The target was the flagellar protein FliT from Halomonas: MTSLNRGERTVTPIDVLRRYERLCELTRVMRTRAQERAWDELIDLQVHYVESVEKLAKSEKGLSFDIAQAERKVELLEEILENDLEVRQHLVERREVLDRQMQGTRNRQSLEQAYGASGRQRSPIHEL

The starting design was a 93-residue minibinder: KEEERKEIIKILREVFKGDIEEVVKDLSILIFLIEALDKVPAEYKEEEKNGSKGDKKKIEKVEEKFEWIQEVFDKVLKEFFEKPEKFAKKKEE

Modelled complex:
């Protein structure tokens, strides 16, 4: 219900906390897109994430937070980092899947080369 | 694990104390690398279909690209987890 009636050009600690809250929501959406493997959408969200963080860092510079505000900021930062780590985990999982797919393909091709001919100098199987 | 993730989050919070820009930029690189990596199996299959002598060099290039992207991905990921330890412990000693 609280409407601000002062057109403030000054960024306050409360304004910064609201930006942290919006950043939390952005990272929750990013986590969902990573779970869905919607990489193109995740890239678009990441651009907004980076831009939002840069703006937040600038607006936060020089501000002092009271104890309750600092505690709230820590809570939001921890959730943002947790969501960030979840996205990273999904990226790691995708890399592992792709690695297994390519490893199977390369193993078949390496065996074919080892059995069929020694046209290449050495089989990767034994030199690696 | 889940307990390792919680501990990592606490360490990152302590070291970066509102300097979240550093955290976010590494993720951009990881996402870009995965998007690129995700396309490689289709590239490999396409080069395999064109298959023969000349295309074996192209297949090798695709494989090298795949490995290089993975190496960069793993390095970025490890450096992300090492940054708080380096700043908290001992300035690169």
């Amino acid at each position: 219900m609280t409407s601000l009636n002062r057109g403030e050009r000054t960024v306050t600690p409360i304004d910064v906390l609201r930006r942290y809250e919006r950043l939390c929501e952005l990272t929750r959406v990013m986590r969902t897109r990573a779970q869905e493997r919607a990489w193109d959408e995740l890239i678009d969200l990441q651009v907004h994430y980076v831009e939002s963080v840069e703006k937040l860092a600038k607006s936060e510079k020089g501000l002092s937070f009271d104890i309750a505000q600092a505690e709230r900021k820590v809570e939001l930062l921890e959730e943002i980092l947790e969501n960030d780590l979840e996205v990273r985990q999904h990226l790691v999982e995708r890399r592992e899947v792709l690695d297994r797919q390519m490893q199977g393909t390369r193993n078949r091709q390496s065996l074919e080369q080892a059995y069929g001919a020694s046209g290449r100098q050495r089989s990767p199987i034994h030199e690696l | 694990k889940e307990e390792e993730r919680k501990e990592i989050i606490k360490i990152l919070r302590e070291v970066f104390k509102g300097d979240i820009e550093e955290v976010v930029k590494d993720l951009s690189i990881l996402i870009f690398l995965i998007e690129a990596l995700d396309k490689v199996p289709a590239e490999y299959k396409e080069e395999e279909k064109n298959g023969s002598k000349g295309d074996k060099k192209k297949i090798e290039k695709v494989e090298e690209k795949f490995e290089w992207i993975q190496e960069v991905f793993d390095k970025v990921l490890k450096e992300f987890f090492e940054k708080p330890e380096k700043f908290a412990k001992k300035k690169e000693e």

The site lay along FliT's helices, where nonpolar residues such as Tyr49, Val53, Leu81, Leu85, Leu91, Leu98 and Met102 were interspersed with charged ones, including Glu54, Arg88 and Arg95. The binder laid helix 2 along this surface, flanked by helices 1 and 3. All structures and outcomes here were computed, not measured. Each design was made from the baseline, the best sequence up to that point.

## Design 1: V23E, S28R, F66G

With V23E, S28R and F66G, the modelled interface deteriorated sharply. The binder's Val23 had rested against target Leu81, its Ser28 had hydrogen-bonded to target Gln46, and its Phe66 had covered target Leu98 and Met102. The variant could not be placed reliably. Lost nonpolar packing was a plausible cause, but no mutation was isolated.

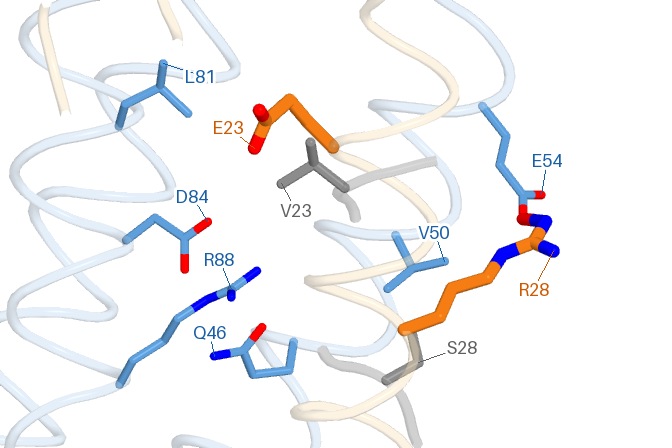
V23E and S28R near target Gln46, Leu81 and Arg88, with old side chains gray, new ones orange and target residues blue. Only one of the repeated predictions is pictured each time, with dashes for its possible hydrogen bonds; a bond that most other predictions lack is treated as absent in the text.

## Design 2: V23Y, L27V, F66M

V23Y, L27V and F66M were predicted to impair binding severely, and left no trustworthy pose. Binder Leu27 had sat among target Gln46, Tyr49, Val87 and Arg88. The replacements were largely hydrophobic, suggesting that shape mattered at one or more of these positions.

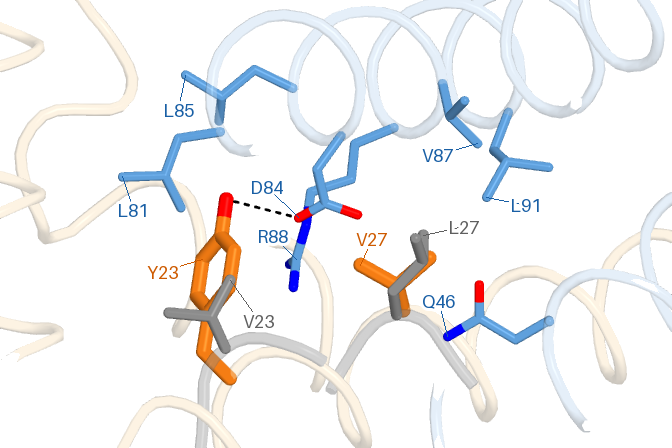
L27V and V23Y near target Leu81, Val87 and Arg88.

## Design 3: Y44L, F66L, L77I

The combination of Y44L, F66L and L77I underperformed badly in silico. Binder Leu44 kept target Thr105 but lost Met102 and the hydrogen bond to Gln109. Binder Leu66 kept only target Met102, while the new Ile77 still met target Val92. Shrinking the aromatic residues probably left this end of the site poorly covered.

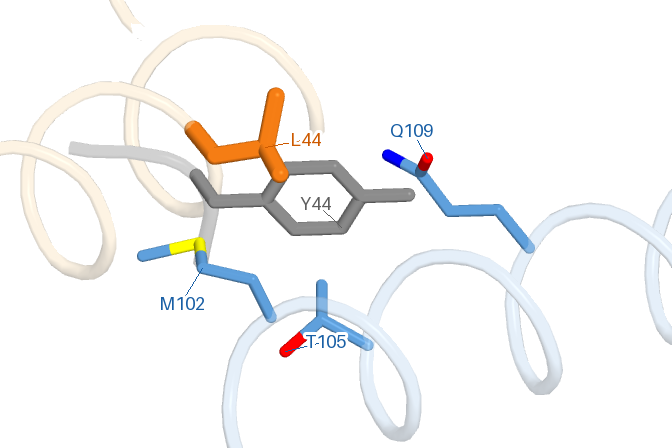
Y44L beside target Met102, Thr105 and Gln109.

## Design 4: R5H, S28A, Q70L

R5H, S28A and Q70L left predicted binding about the same and were not kept. They removed, respectively, a salt bridge to target Glu86, hydrogen bonding to Gln46, and hydrogen bonding to Arg95 and Asp99. Either these links contributed little, or gains such as a salt bridge from binder Lys25 to target Glu54 compensated.

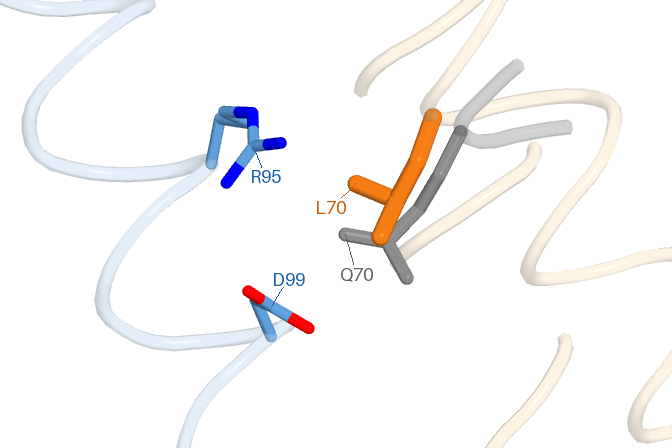
Q70L beside target Arg95 and Asp99.

## Design 5: R13K, I34M, I59R

The modelled interface held steady with R13K, I34M and I59R, so the baseline stayed. Binder Lys13 preserved the salt bridge to target Glu78, and binder Met34 met target Trp39, Leu91, Arg94 and Arg95 as isoleucine had. Binder position 59 only grazed target Gln109 either way. Conserved chemistry at positions 13 and 34 likely explained the tolerance.

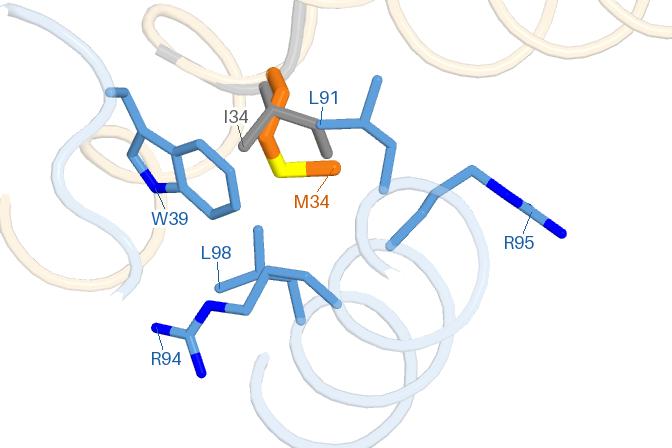
I34M among target Trp39, Leu91, Arg94 and Arg95.

## Design 6: V24A

V24A outperformed the starting design in silico and became the baseline. On helix 2, alanine retained valine's packing against target Tyr49, Val50 and Val53, though the backbone hydrogen bond to Gln46 disappeared. Neighbouring binder Lys25 gained contact with target Val50 and a salt bridge to Glu54. The smaller side chain may have let the helix settle more comfortably.

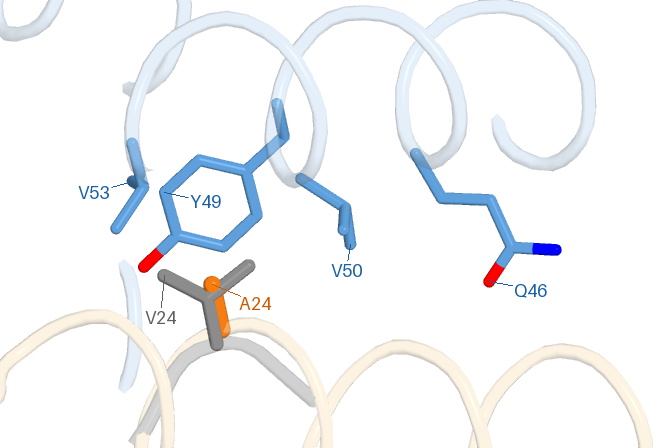
V24A facing target Gln46, Tyr49, Val50 and Val53.

## Design 7: L27R

L27R alone was predicted to impair binding greatly. Leucine had nestled among target Tyr49, Asp84, Val87 and Arg88, whereas arginine yielded no dependable placement. A long, charged side chain probably could not be buried here, especially beside target Arg88.

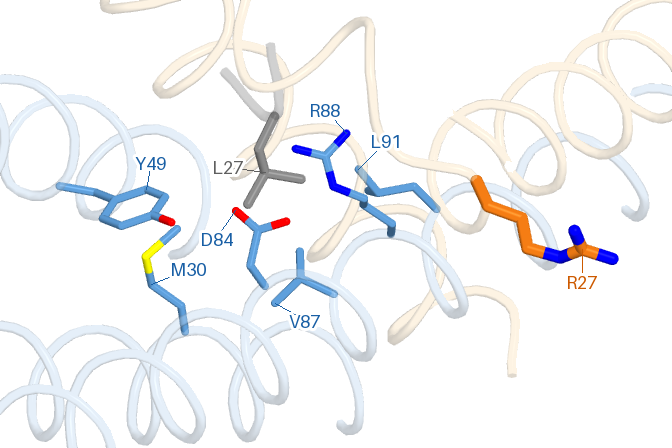
L27R laid onto the earlier design's pose, near target Tyr49, Asp84, Val87 and Arg88.

## Design 8: R5H

On its own, R5H matched the baseline in silico and was set aside. Histidine gave up helix 1's salt bridges to target Glu82 and Glu86 and merely brushed Leu85, suggesting that those charge pairs were dispensable.

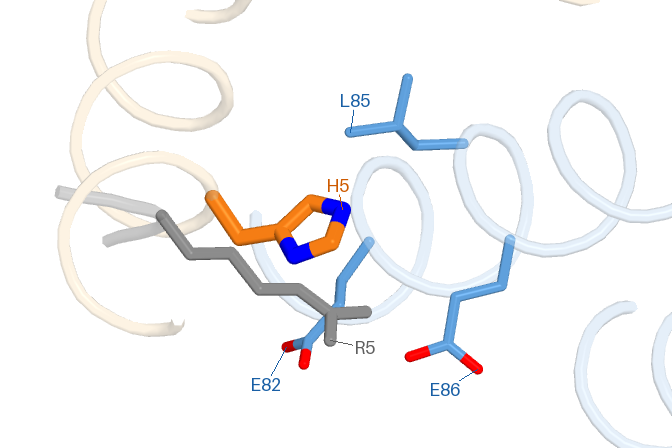
R5H near target Glu82, Leu85 and Glu86.

## Design 9: E48I

Predicted binding hardly moved with E48I, and the baseline stood. This helix 2 position traded a salt bridge with target Arg108 for packing against Gln109, apparently an even exchange.

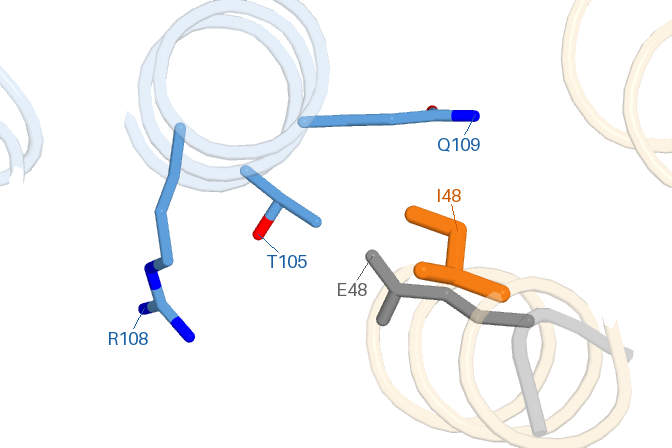
E48I near target Thr105, Arg108 and Gln109.

## Design 10: I9V, K25Y, F66L

I9V, K25Y and F66L made the modelled interface deteriorate markedly. Binder Val9 fell short of target Leu85, and binder Tyr25 replaced the salt bridge to target Glu54 with a hydrogen bond. Binder Leu66 lost target Leu98 and Asp99, as in design 3. That recurrence cast suspicion on F66L without isolating it.

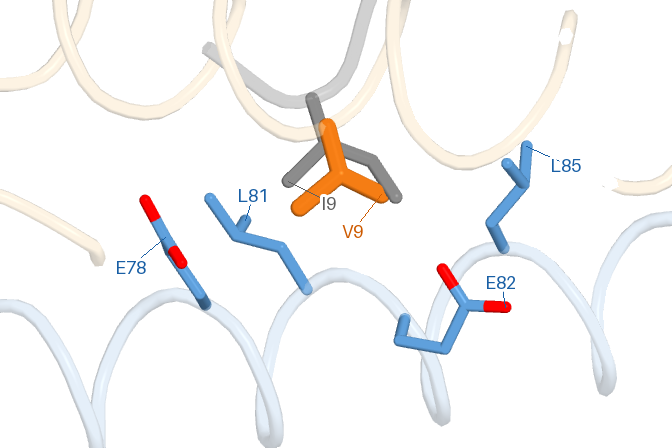
I9V among target Glu78, Leu81, Glu82 and Leu85.

## Design 11: V23R, L27Q, F66Q

Together, V23R, L27Q and F66Q underperformed by a wide margin in silico. No credible complex emerged. Side chains that had covered target Leu81, Val87 and Leu98 all became polar, which presumably made their burial costly.

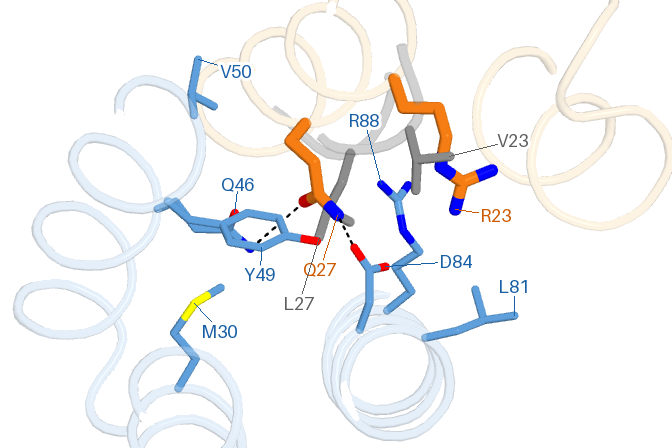
L27Q and V23R near target Tyr49, Leu81, Asp84 and Arg88.

## Design 12: Q70K

Q70K had little predicted effect on binding and was dropped. On helix 3, glutamine had hydrogen-bonded to target Arg95 and Asp99. Lysine formed a salt bridge with the aspartate but sat near the arginine, so attraction and repulsion may have cancelled.

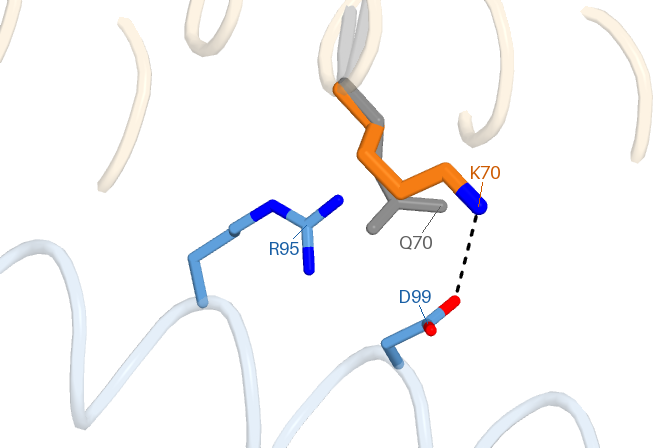
Q70K beside target Arg95 and Asp99.

## Design 13: A24Q, K25I, E48V

A24Q, K25I and E48V were predicted to impair binding. Binder Gln24 lost target Val50 and Val53, and binder Ile25 made no lasting contact where lysine had paired with target Glu54. Binder Val48 met target Gln109 much as the neutral E48I had, so positions 24 and 25 seemed the likelier cause.

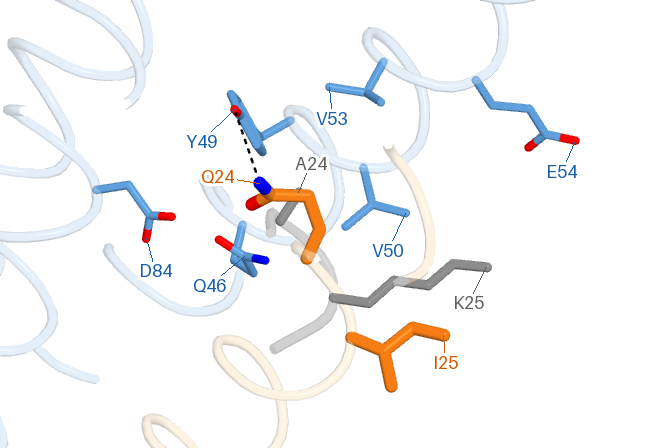
A24Q and K25I near target Tyr49, Val50, Val53 and Glu54.

## Design 14: E21K, S28E, F81N

E21K, S28E and F81N performed on a par with the baseline in silico and were not adopted. Binder Lys21 removed a like-charge pairing with target Glu54, binder Glu28 lost the hydrogen bond to target Gln46, and binder Asn81 let go of target Leu85. These effects were presumably small or offsetting.

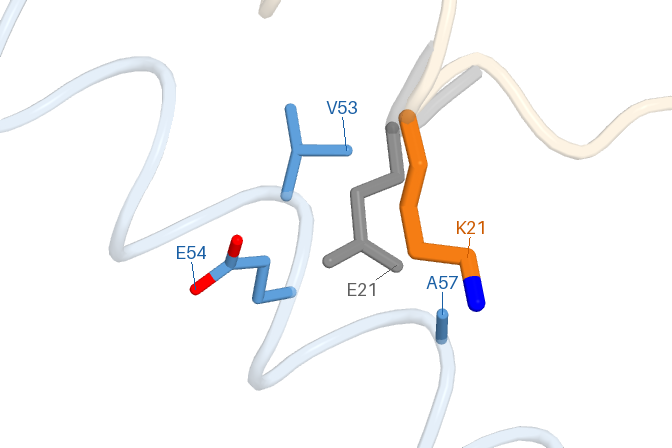
E21K near target Val53, Glu54 and Ala57.

## Design 15: L12F

After L12F the modelled interface was essentially no better or worse, and leucine stayed. Both side chains reached target Leu85 from helix 1, so the ring seemed to fit without adding much.

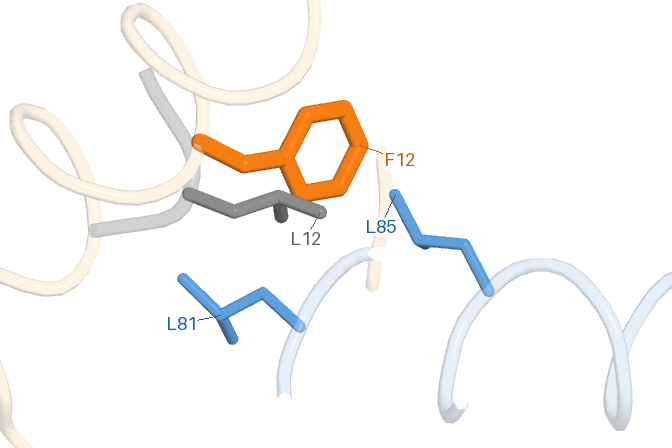
L12F beside target Leu81 and Leu85.

## Design 16: L27M, F80Y, F81Q

With L27M, F80Y and F81Q, the design underperformed in silico. Binder Met27 exchanged target Tyr49 for Gln46, binder Tyr80 added a hydrogen bond to target Asp84, and binder Gln81 lost target Leu85. The salt bridge from binder Asp26 to target Arg88 also went. Design 14 had tolerated these last losses, which pointed tentatively to position 27 or 80.

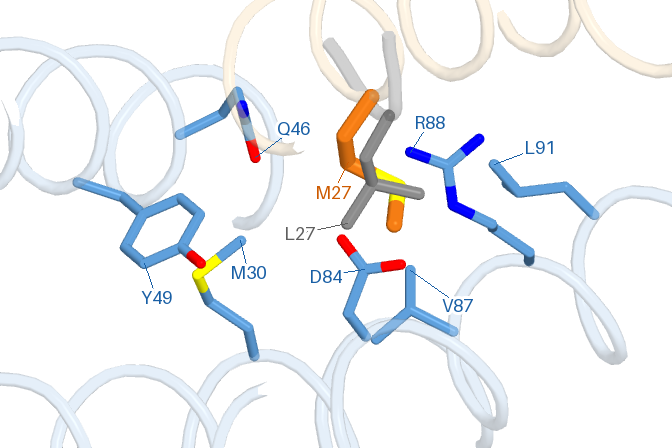
L27M among target Gln46, Tyr49, Asp84, Val87 and Arg88.

## Design 17: I20P, E48I, E92L

I20P, E48I and E92L were predicted to improve binding, and all entered the baseline. Binder Ile20 had touched target Val53 and Leu77, whereas proline only skimmed Val53 and Ala57, and binder Phe16 now met target Leu77. Binder Ile48 again contacted target Gln109, while binder position 92 stayed off the interface. Proline can suit the start of a helix, and E48I alone had been neutral, but the contacts did not clearly explain the gain.

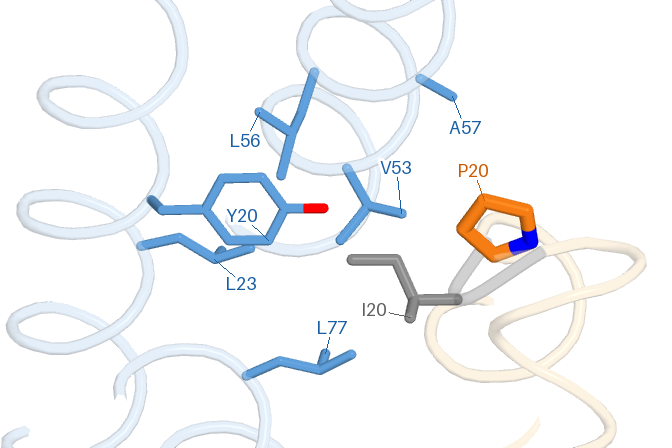
I20P near target Val53, Ala57 and Leu77.

## Design 18: L12A, L30R, Q70L

Under L12A, L30R and Q70L, the modelled interface deteriorated steeply, leaving the binder's position uncertain. Binder Leu12 had leaned on target Leu85 and Arg88, and binder Leu30 had lightly touched target Arg88 and Leu91. Q70L had been tolerated in design 4, so lost bulk at position 12 or a positive charge near target Arg88 seemed more likely responsible.

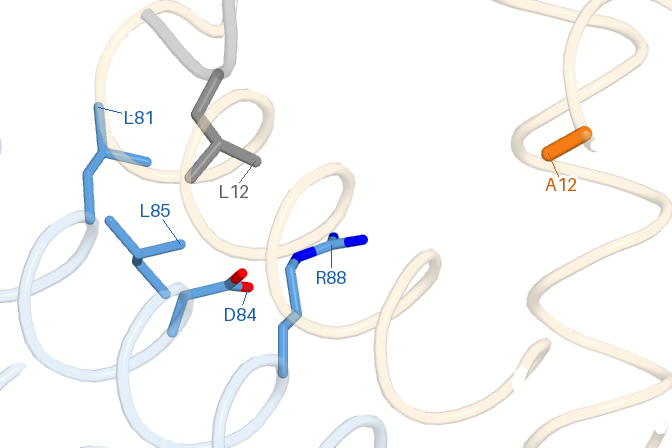
L12A laid onto the earlier design's pose, near target Leu81, Leu85 and Arg88.

## The resulting binder

Design 17 was the best overall, carrying I20P, V24A, E48I and E92L, and it far outperformed the start in silico: KEEERKEIIKILREVFKGDPEEVAKDLSILIFLIEALDKVPAEYKEEIKNGSKGDKKKIEKVEEKFEWIQEVFDKVLKEFFEKPEKFAKKKLE

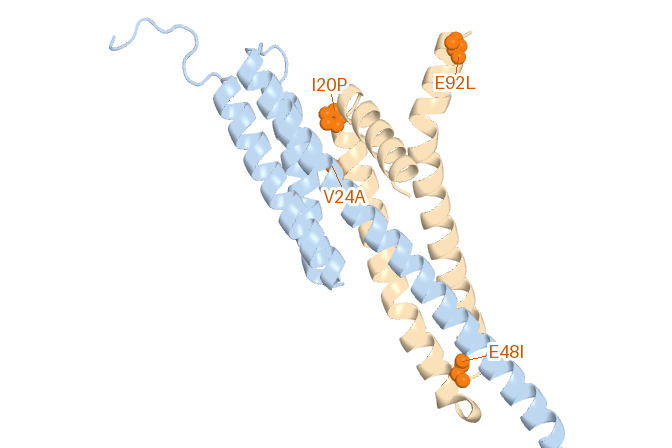
The whole final complex, with the target pale blue, the binder pale orange and side chains that differ from the start as orange spheres.

## What FliT wanted from a binder

The predictions favored a closely fitted hydrophobic face on binder helix 2. The clearest evidence supported alanine at position 24, against target Tyr49, Val50 and Val53, and leucine at position 27, beside target Val87 and Arg88. Binder Ile31, Ile34 and Phe73 continued the packing over target Leu91, although Ile31 and Phe73 were never varied. On helix 1, binder Ile9 and Leu12 covered target Leu85.

Near target Leu98 and Met102, the predictions favored keeping the binder's aromatic Phe66 and Tyr44. Every design that replaced Phe66 fared far worse, though it was never changed alone. Polar contacts from binder positions 5, 48 and 70 appeared more negotiable, and Pro20 was supported only as part of a combination.

The modelling argued most directly against arginine at binder position 27. Combined mutations also cautioned against charged or bulky residues at 23, a long polar side chain at 24, arginine at 30, and trimming the nonpolar side chains that covered target Leu85 and Leu98.